# Replacements in a minibinder against a nuclear transport factor 2 family protein

The target was a nuclear transport factor 2 family protein from Actinomycetota.

Target sequence: MSEELQRIEEEWAAAVAASDVQAAGRILADDFVLTSSGGVSEHMPRDEWLAALTALDTRSLECADVYARELGDVAVVRARLRWEATMGDRDLSGEYLVADVFQRDGGRWKAAWRISTRLP

Starting binder sequence: MEEDEEEAEEELEEFVEEFIEQFKRLSKRLSEEAISELIKAFVESFKYNPDEVEEVLEEEGGDDEIGREVLRELRRLKGSSSSSSSEASFI

Structure prediction before any mutation:
């Protein structure tokens, strides 16, 4: 069970690194929101996030220290991301701490909320 | 510089407001145990000074049960880490 969520987090990171909008979209719930304190926006709904993926030049995104707590039809996952990326002239590279809320939908985990905090 | 500090304060307030809003969106789908685990996970994920987060939560979270639960859990976590000086534990 925790292995499934770790695999999903790794698939999500790989989709970002490949700019694979369809793969990322399959992971996100319809009502997904990104809340970010050091990124582009404090509130980014699903379709805005997916559109932004095509504007990113991600050279690498590594997912580490994945810790998942499955709580029935909801799971909370924490991870550390090391991201090497730019968007135009903006350098977004750094380490980020994420907390993700997943909800089970039709037997599959879908991400409903990611909280992302850029580390110093 | 005063403008940099003012921007940081506004960013924290906006982040906390957004966190509470999204938490409220999801809370009706959750058991009490799940809510407690989510609050613990999110409090541990804050990069900000816990005292500053507490002040914002007192102002924003006092209006409803969810905000009060987040505040209660933050205070519990601050109390349980009474000794250490190693600050990396918030990351």
């Amino acid at each position: 069970m925790s292995e499934e969520l770790q695999r999903i987090e790794e698939e999500w990171a790989a989709a970002v690194a490949a700019s694979d909008v369809q793969a990322a979209g399959r992971i996100l719930a319809d009502d997904f929101v990104l809340t970010s304190s050091g990124g582009v926006s404090e509130h980014m709904p699903r379709d805005e996030w997916l559109a932004a993926l095509t504007a990113l030049d991600t050279r690498s995104l590594e997912c580490a220290d994945v810790y998942a707590r499955e709580l029935g039809d909801v799971a909370v996952v924490r991870a550390r991301l090391r991201w090497e990326a730019t968007m135009g002239d903006r350098d977004l590279s750094g380490e980020y701490l994420v907390a993700d809320v997943f909800q089970r939908d039709g037997g599959r985990w879908k991400a409903a909320w990611r909280i992302s905090t850029r580390l110093p | 510089m005063e403008e940099d500090e003012e921007e940081a304060e506004e960013e924290l307030e906006e982040f906390v407001e957004e966190f509470i809003e999204q938490f409220k969106r999801l809370s009706k789908r959750l058991s009490e145990e799940a809510i407690s685990e989510l609050i613990k996970a999110f409090v541990e994920s804050f990069k900000y000074n816990p005292d500053e987060v507490e002040e914002v939560l007192e102002e924003e979270g006092g209006d409803d049960e969810i905000g009060r639960e987040v505040l209660r859990e933050l205070r519990r976590l601050k109390g349980s880490s009474s000794s250490s000086s190693s600050e990396a534990s918030f990351i």

All structures, and all judgments of whether a change helped or hurt binding, came from computation rather than measurement.

## Round 1: E14Q, Q22N and S45I

With binder replacements E14Q, Q22N and S45I, predicted affinity fell below that of the starting design, which remained the current lead. In helix 1, Q14 removed a like-charge pairing with target E42, while the shorter N22 kept target W113 but lost V33. In helix 2, I45 packed against target L97, V98, A99, I115 and T117, where serine had only grazed L97 and T117. Binder E18, however, lost its hydrogen bond to target H43, and the losses may have outweighed the added packing.

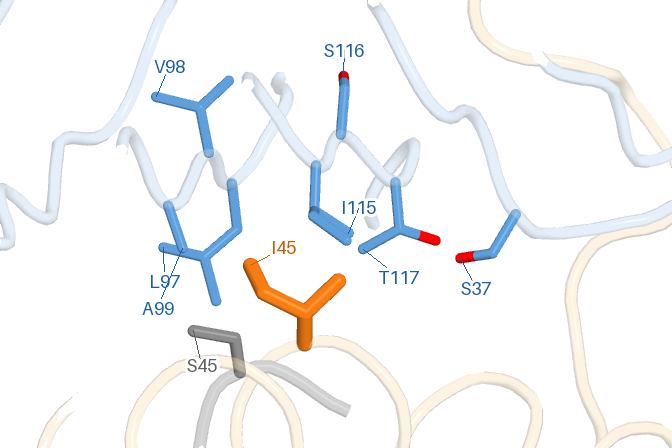
Binder S45I near target L97, A99, I115 and T117, with the old side chain gray, the new one orange and target residues blue. Each close-up shows one of several predicted models, with close polar atoms joined by dashes; only those that persist from model to model count as bonds in the text.

## Round 2: L30I, E37D and S45A

The L30I/E37D/S45A variant was predicted to engage the target far less strongly than the current lead, and no reliable complex emerged. Binder loop residue L30 had rested on target V74, and E37 in helix 2 had formed a salt bridge with target R69. Aspartate may have been too short for that bridge, although the other replacements could also have been responsible.

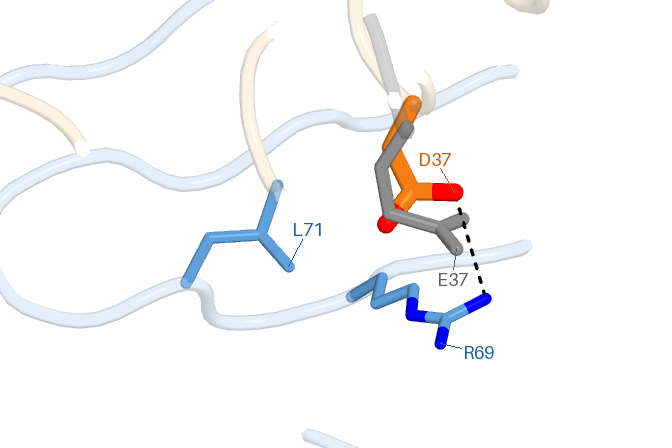
Binder E37D beside target R69 and L71.

## Round 3: Q22E, R25G and L30P

The Q22E/R25G/L30P variant greatly underperformed the current lead in modelled binding, and its placement was uncertain. Glycine removed the helix 1 arginine that had paired with target D31 and hydrogen-bonded to the backbone of D31 and A112. E22 introduced a charge where glutamine had packed against target V33 and W113, and P30 may have distorted the loop over target V74.

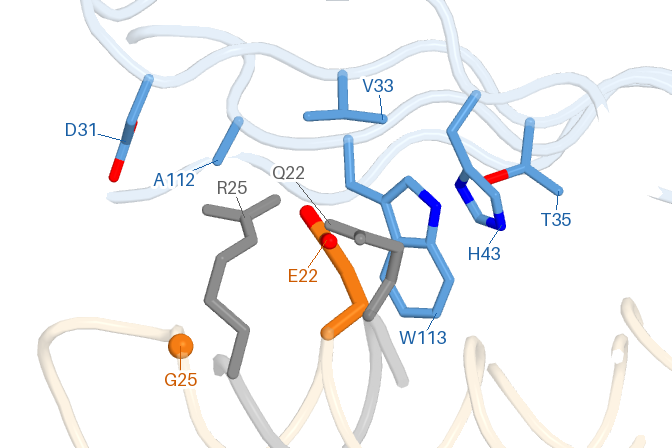
Binder Q22E and R25G near target D31, V33, A112 and W113.

## Round 4: F15M and S89N

F15M and S89N were expected to leave binding about as it was, and neither was kept. In helix 1, M15 preserved the phenylalanine's packing on target T35, S36 and S37 but lost I115, suggesting that a flexible nonpolar chain could cover enough of this patch. Binder loop position 89 made no lasting target contact in either form.

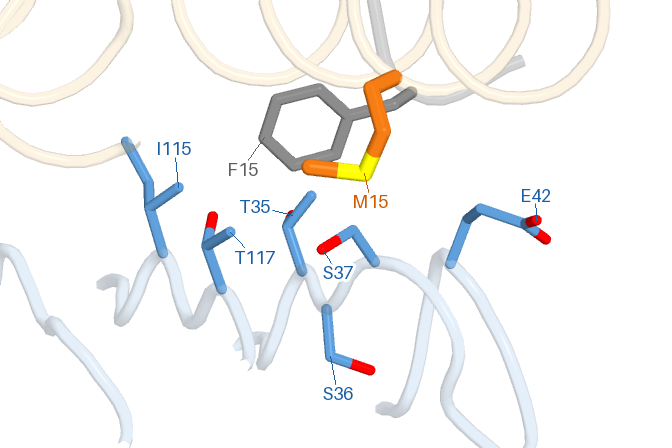
Binder F15M near target T35, S36, S37 and I115.

## Round 5: L26F, E37K and K47R

With L26F, E37K and K47R, predicted affinity dropped sharply, and the variant could not be placed reliably. Binder L26 had fitted against target V101 and W113, where a phenyl ring may have been too bulky. E37K put a positive charge in place of the partner of target R69, a likely source of repulsion. K47R kept the charge of a loop residue that had touched target T117.

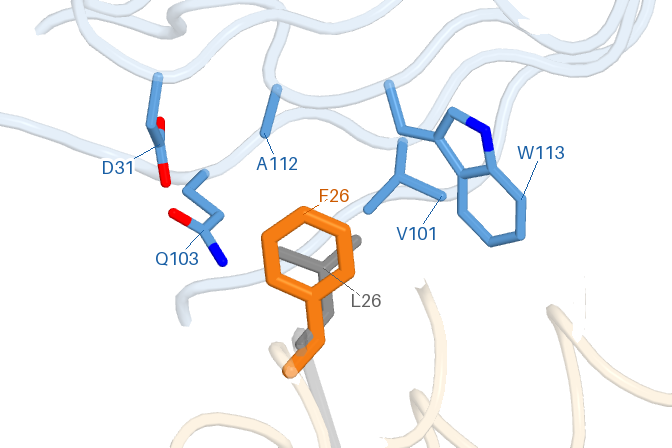
Binder L26F near target V101 and W113, with the variant superimposed on the earlier design's pose.

## Round 6: F23M, A41S and S89N

The F23M/A41S/S89N variant engaged the target more strongly in the prediction and became the current lead. Binder M23 in helix 1 still packed on target W113, binder S41 in helix 2 still packed on target R78, and N89 remained out of contact. The binder shifted on the target, perhaps accommodated by the more flexible methionine, but the contacts did not explain the gain.

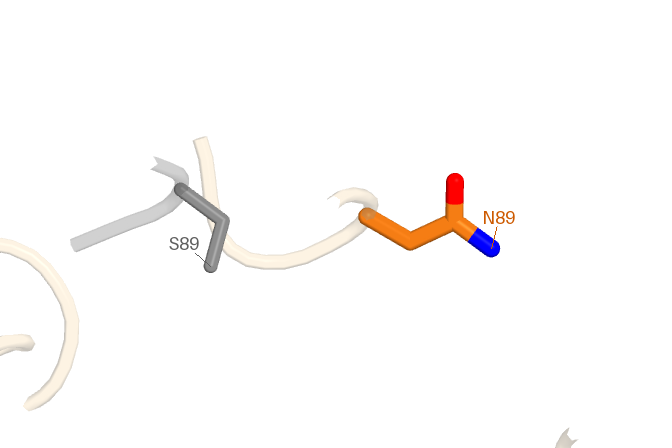
Binder S89N, with the old binder superimposed on the new pose and no target residue near enough to draw.

## Round 7: E18N, L38I and S85N

The E18N/L38I/S85N variant outperformed the current lead in modelled binding and replaced it. In helix 1, N18 gave up the glutamate's hydrogen bonds to target T35 and H43, retaining only packing on H43. In helix 2, I38 kept the leucine's nonpolar partners, target V76 and V101, while loop residue N85 made no steady contact. Binder E11 reached target S41, and binder E14 no longer sat close to target E42. Reduced repulsion near that acidic residue may have contributed.

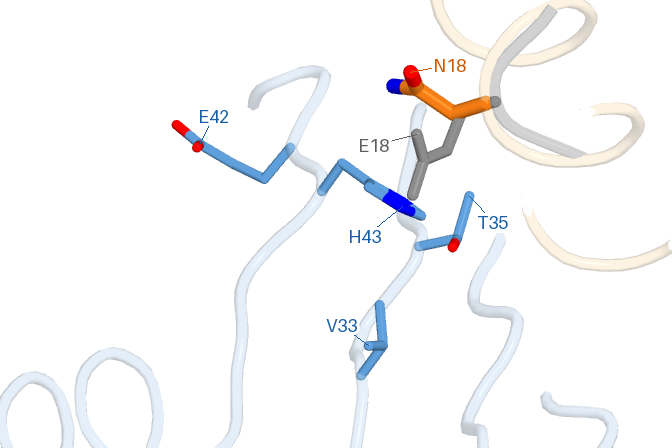
Binder E18N near target T35, E42 and H43.

## Round 8: E14W and S41H

E14W and S41H were expected to weaken binding greatly, and were discarded. W14 found no stable partner, and binder E11 lost its contact with target S41. Binder H41 touched target Y67 and V76 as well as R78, but its ring may have crowded a site that had accommodated alanine and serine.

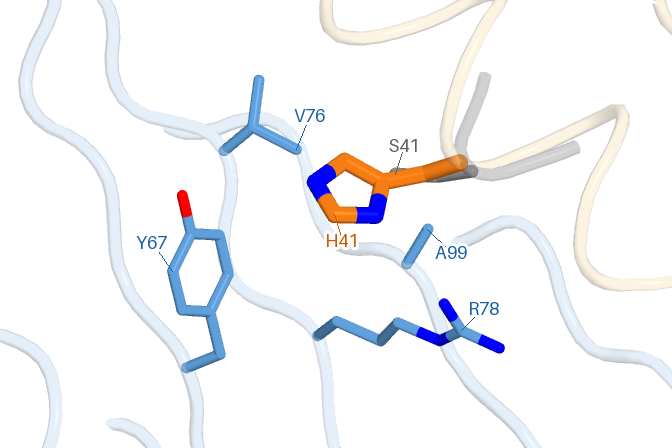
Binder S41H near target Y67, V76 and R78.

## Round 9: E37W and I38V

With E37W and I38V, predicted affinity decreased, so the current lead stood. W37 spread over target Y67, R69, V76 and R78 but could not form the salt bridge to R69. The smaller V38 kept target V76 and exchanged V101 for W113. Binder E11 and E14 also lay close to the like-charged target E42. Aromatic packing apparently did not compensate for these changes.

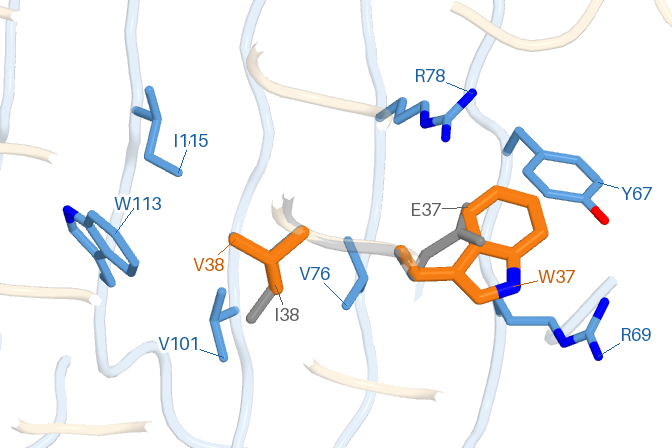
Binder E37W and I38V near target Y67, R69, V76, R78, V101 and W113.

## Round 10: F19D and S41K

The F19D/S41K variant was predicted to engage the target much less strongly than the current lead, with no dependable binding orientation. In helix 1, a carboxylate replaced the ring that had covered nonpolar target W113 and I115. In helix 2, a long, positive lysine replaced the serine beside target R78. Either mismatch could have disrupted the interface.

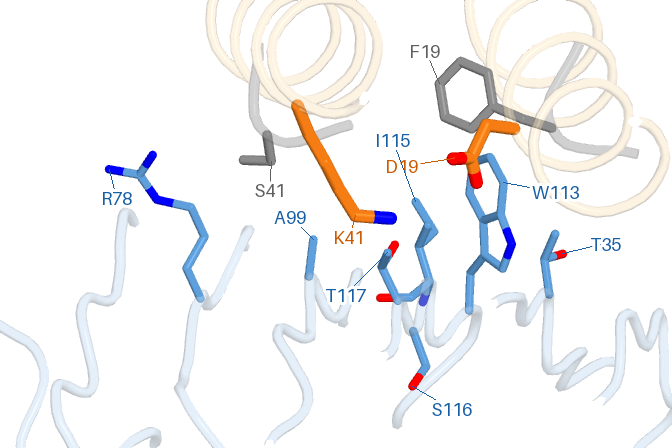
Binder F19D and S41K near target R78, W113 and I115, with the variant superimposed on the earlier design's pose.

## Round 11: F15L and M23A

The F15L/M23A variant underperformed the current lead in modelled binding. L15 kept target T35, S36 and S37 but lost I115, as methionine had done without penalty in round 4. A23 only brushed target W113, making lost coverage of that ring a plausible cause. Binder Q22 and L30 also lost target V33 and V74, respectively, and binder K47 approached the like-charged target R80.

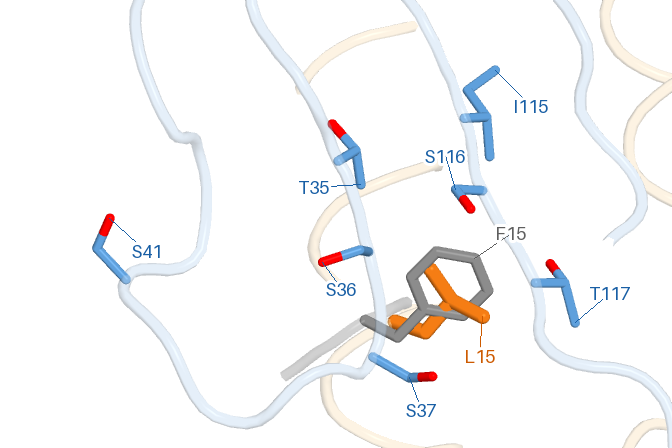
Binder F15L near target T35, S36, S37 and I115.

## Round 12: Q22N and S45Q

Q22N and S45Q were expected to improve binding, and both entered the current lead. N22 kept target W113 and exchanged V33 for H43. Q45 retained the serine's hydrogen bond to target T117, added hydrogen bonds to the backbone of L97 and I115, and packed against those residues. Binder E37 gained a salt bridge, and binder S41 a hydrogen bond, to target R78.

The glutamine amide probably suited the target's backbone groups, to which the isoleucine of round 1 could not hydrogen-bond. Other replacements differed between the two rounds, however, so its effect was not isolated.

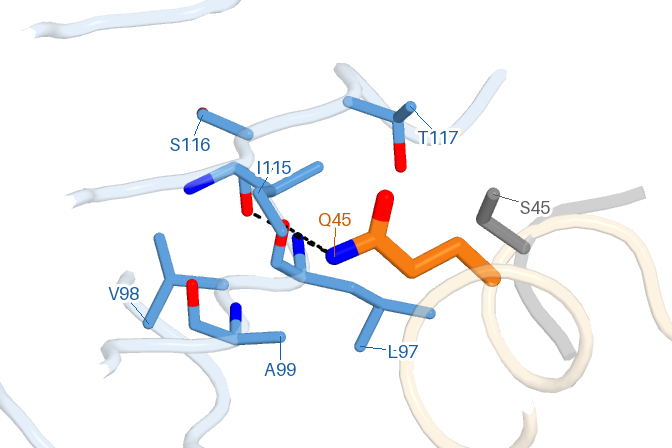
Binder S45Q near target L97, I115 and T117.

## Round 13: E14R and F15M

With E14R and F15M, predicted affinity stayed about level, and the current lead was retained. R14 formed a salt bridge with target E42, while M15 lost target I115 and T117. Binder N18 and N22 also lost their packing on target H43. The new charge pair may have been offset by these losses, or too exposed to matter.

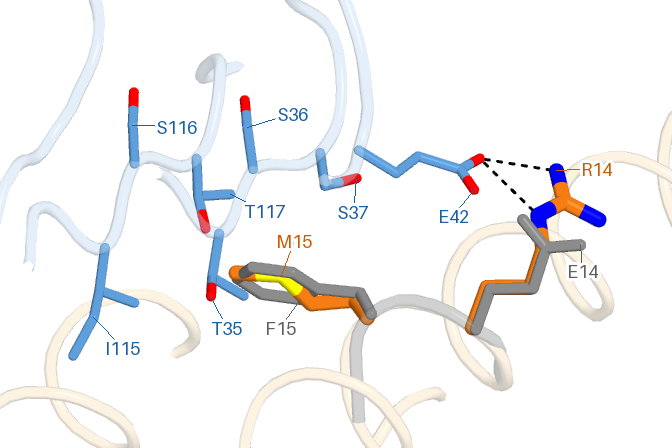
Binder F15M and E14R near target T35, S36, S37, E42 and I115.

## Round 14: E11A and N22G

The E11A/N22G variant engaged the target less strongly than the current lead in the prediction. In helix 1, E11 had hydrogen-bonded to target S37 and the backbone of loop residues G38, G39 and V40, all of which alanine lost. A carboxylate probably suited this loop by accepting bonds from its backbone amides. G22 scarcely touched target H43 and W113 and may also have destabilized the helix.

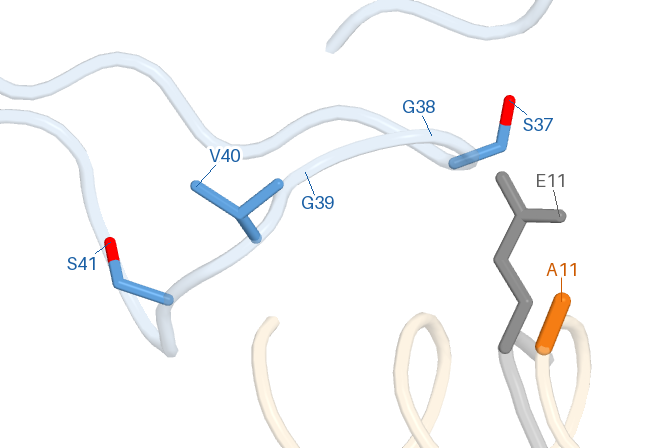
Binder E11A near target S37, G38, G39, V40 and S41.

## Round 15: F15M and E87K

The F15M/E87K variant paralleled the current lead in modelled binding and was not adopted. M15 packed only on target S36 and S37, again suggesting that the phenylalanine's wider reach was dispensable. The charge reversal at binder loop position 87 involved no persistent target contact.

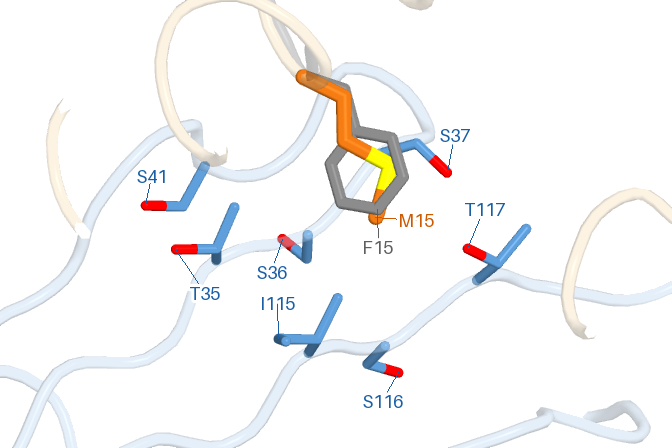
Binder F15M near target T35, S36, S37, I115 and T117.

## Round 16: E14H, F15W and M23F

E14H, F15W and M23F were expected to weaken binding substantially. H14 only grazed target E42, and F23 still packed on target W113. W15 lost target S37, I115 and T117, instead packing on T35 and E42 and hydrogen-bonding to the S36 backbone. The binder shifted, and its E11 lost the bond to target G38. The larger indole may have displaced helix 1, although the variant also reversed a replacement from round 6.

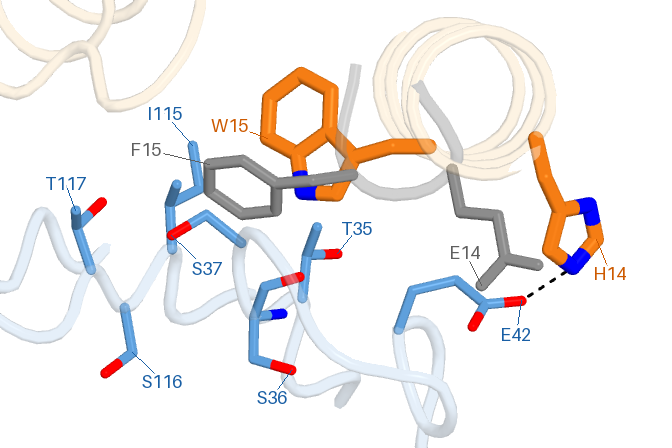
Binder F15W and E14H near target T35, S36, S37 and E42.

## Round 17: S86T and A88P

With S86T and A88P, predicted affinity was essentially unchanged, and neither was carried forward. Both positions lay in the binder's C-terminal tail and made no stable target contact before or after, which probably explained why even proline was tolerated.

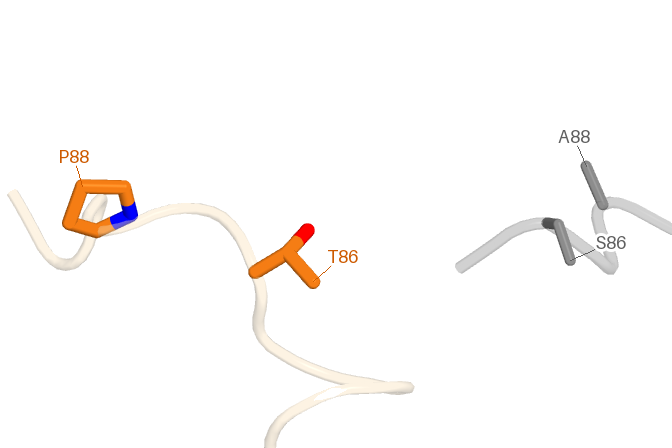
Binder S86T and A88P, with the old binder superimposed on the new pose and no target residue within drawing range.

## Round 18: D4E, E14R and E52L

The D4E/E14R/E52L variant was predicted to engage the target about as strongly as the current lead, which stayed in place. Binder positions 4 in helix 1 and 52 in helix 3 remained out of contact. R14 did not repeat its round 13 salt bridge with target E42, suggesting that this pairing was unreliable.

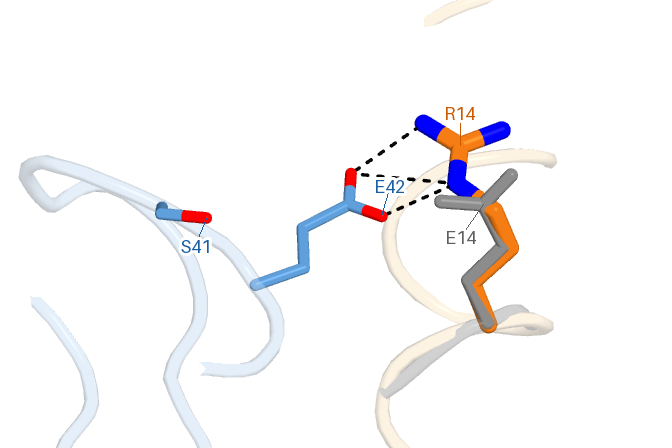
Binder E14R near target S41 and E42.

## Round 19: F19L, N22E and E33V

The F19L/N22E/E33V variant fell far short of the current lead in modelled binding. L19 kept target W113 but lost I115. E22 gained packing on target V33 and a hydrogen bond to H43, and V33 in binder helix 2 packed on target L71. Despite these additions, the binder shifted, with its F15 losing target S36 and T117 and its E11 losing G38. Removal of the ring at position 19 may have loosened the nonpolar center.

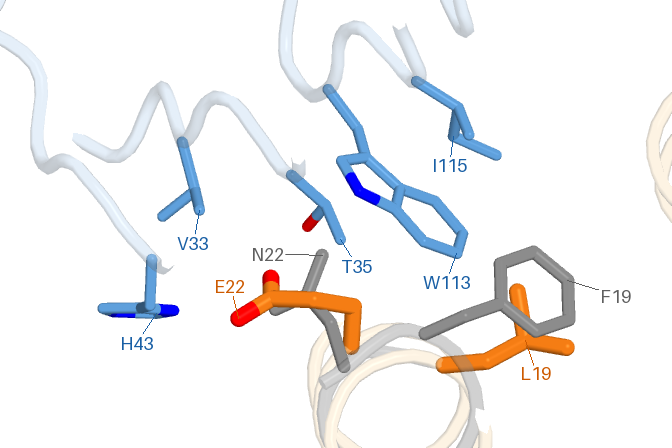
Binder N22E and F19L near target V33, H43, W113 and I115.

## Final design and target preferences

The best design was the round 12 variant, carrying E18N, Q22N, F23M, L38I, A41S, S45Q, S85N and S89N. It was predicted to bind far better than the starting design, with a confidently modelled interface.

Final binder sequence: MEEDEEEAEEELEEFVENFIENMKRLSKRLSEEAISEIIKSFVEQFKYNPDEVEEVLEEEGGDDEIGREVLRELRRLKGSSSSSNSEANFI

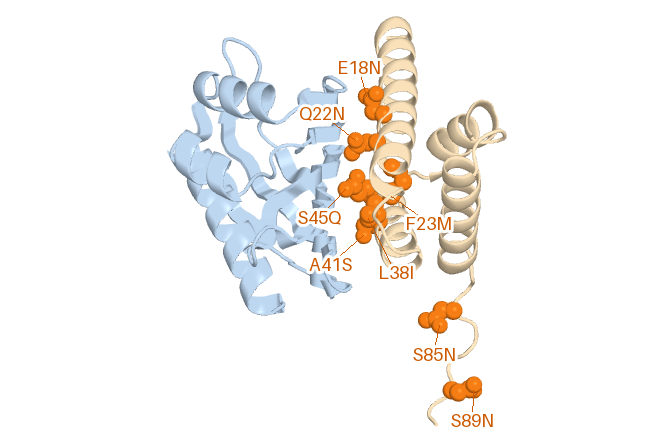
The final complex, with the target pale blue, the binder pale orange and side chains that differ from the start as orange spheres.

Because replacements were tested in groups, preferences at individual positions remained inferences. The predictions favored a nonpolar center, with binder F19, M23 and L26 on target W113, F19 and F42 on I115, I38 on V101, and L30 and A34 on V74. Binder position 15 accepted phenylalanine or methionine against target S36 and S37.

Around this center, they favored matched polar groups: glutamate at binder position 11 for the target G38–V40 backbone, glutamate at 37 for target R69 and R78, and arginines at 25 and 29 for target D31. Glutamine at 45 suited the backbone of target L97 and I115, a small serine at 41 suited target R78, and neutral asparagines at 18 and 22 suited target H43.

The predictions disfavored variants with bulky residues at binder position 41, tryptophan at 15, positive charge facing the target arginines, or loss of the glutamates at 11 and 37. The same applied to variants that replaced F19, made position 22 acidic or trimmed position 23 to alanine. Added contacts offered no predicted advantage when the central packing or these polar pairings were lost.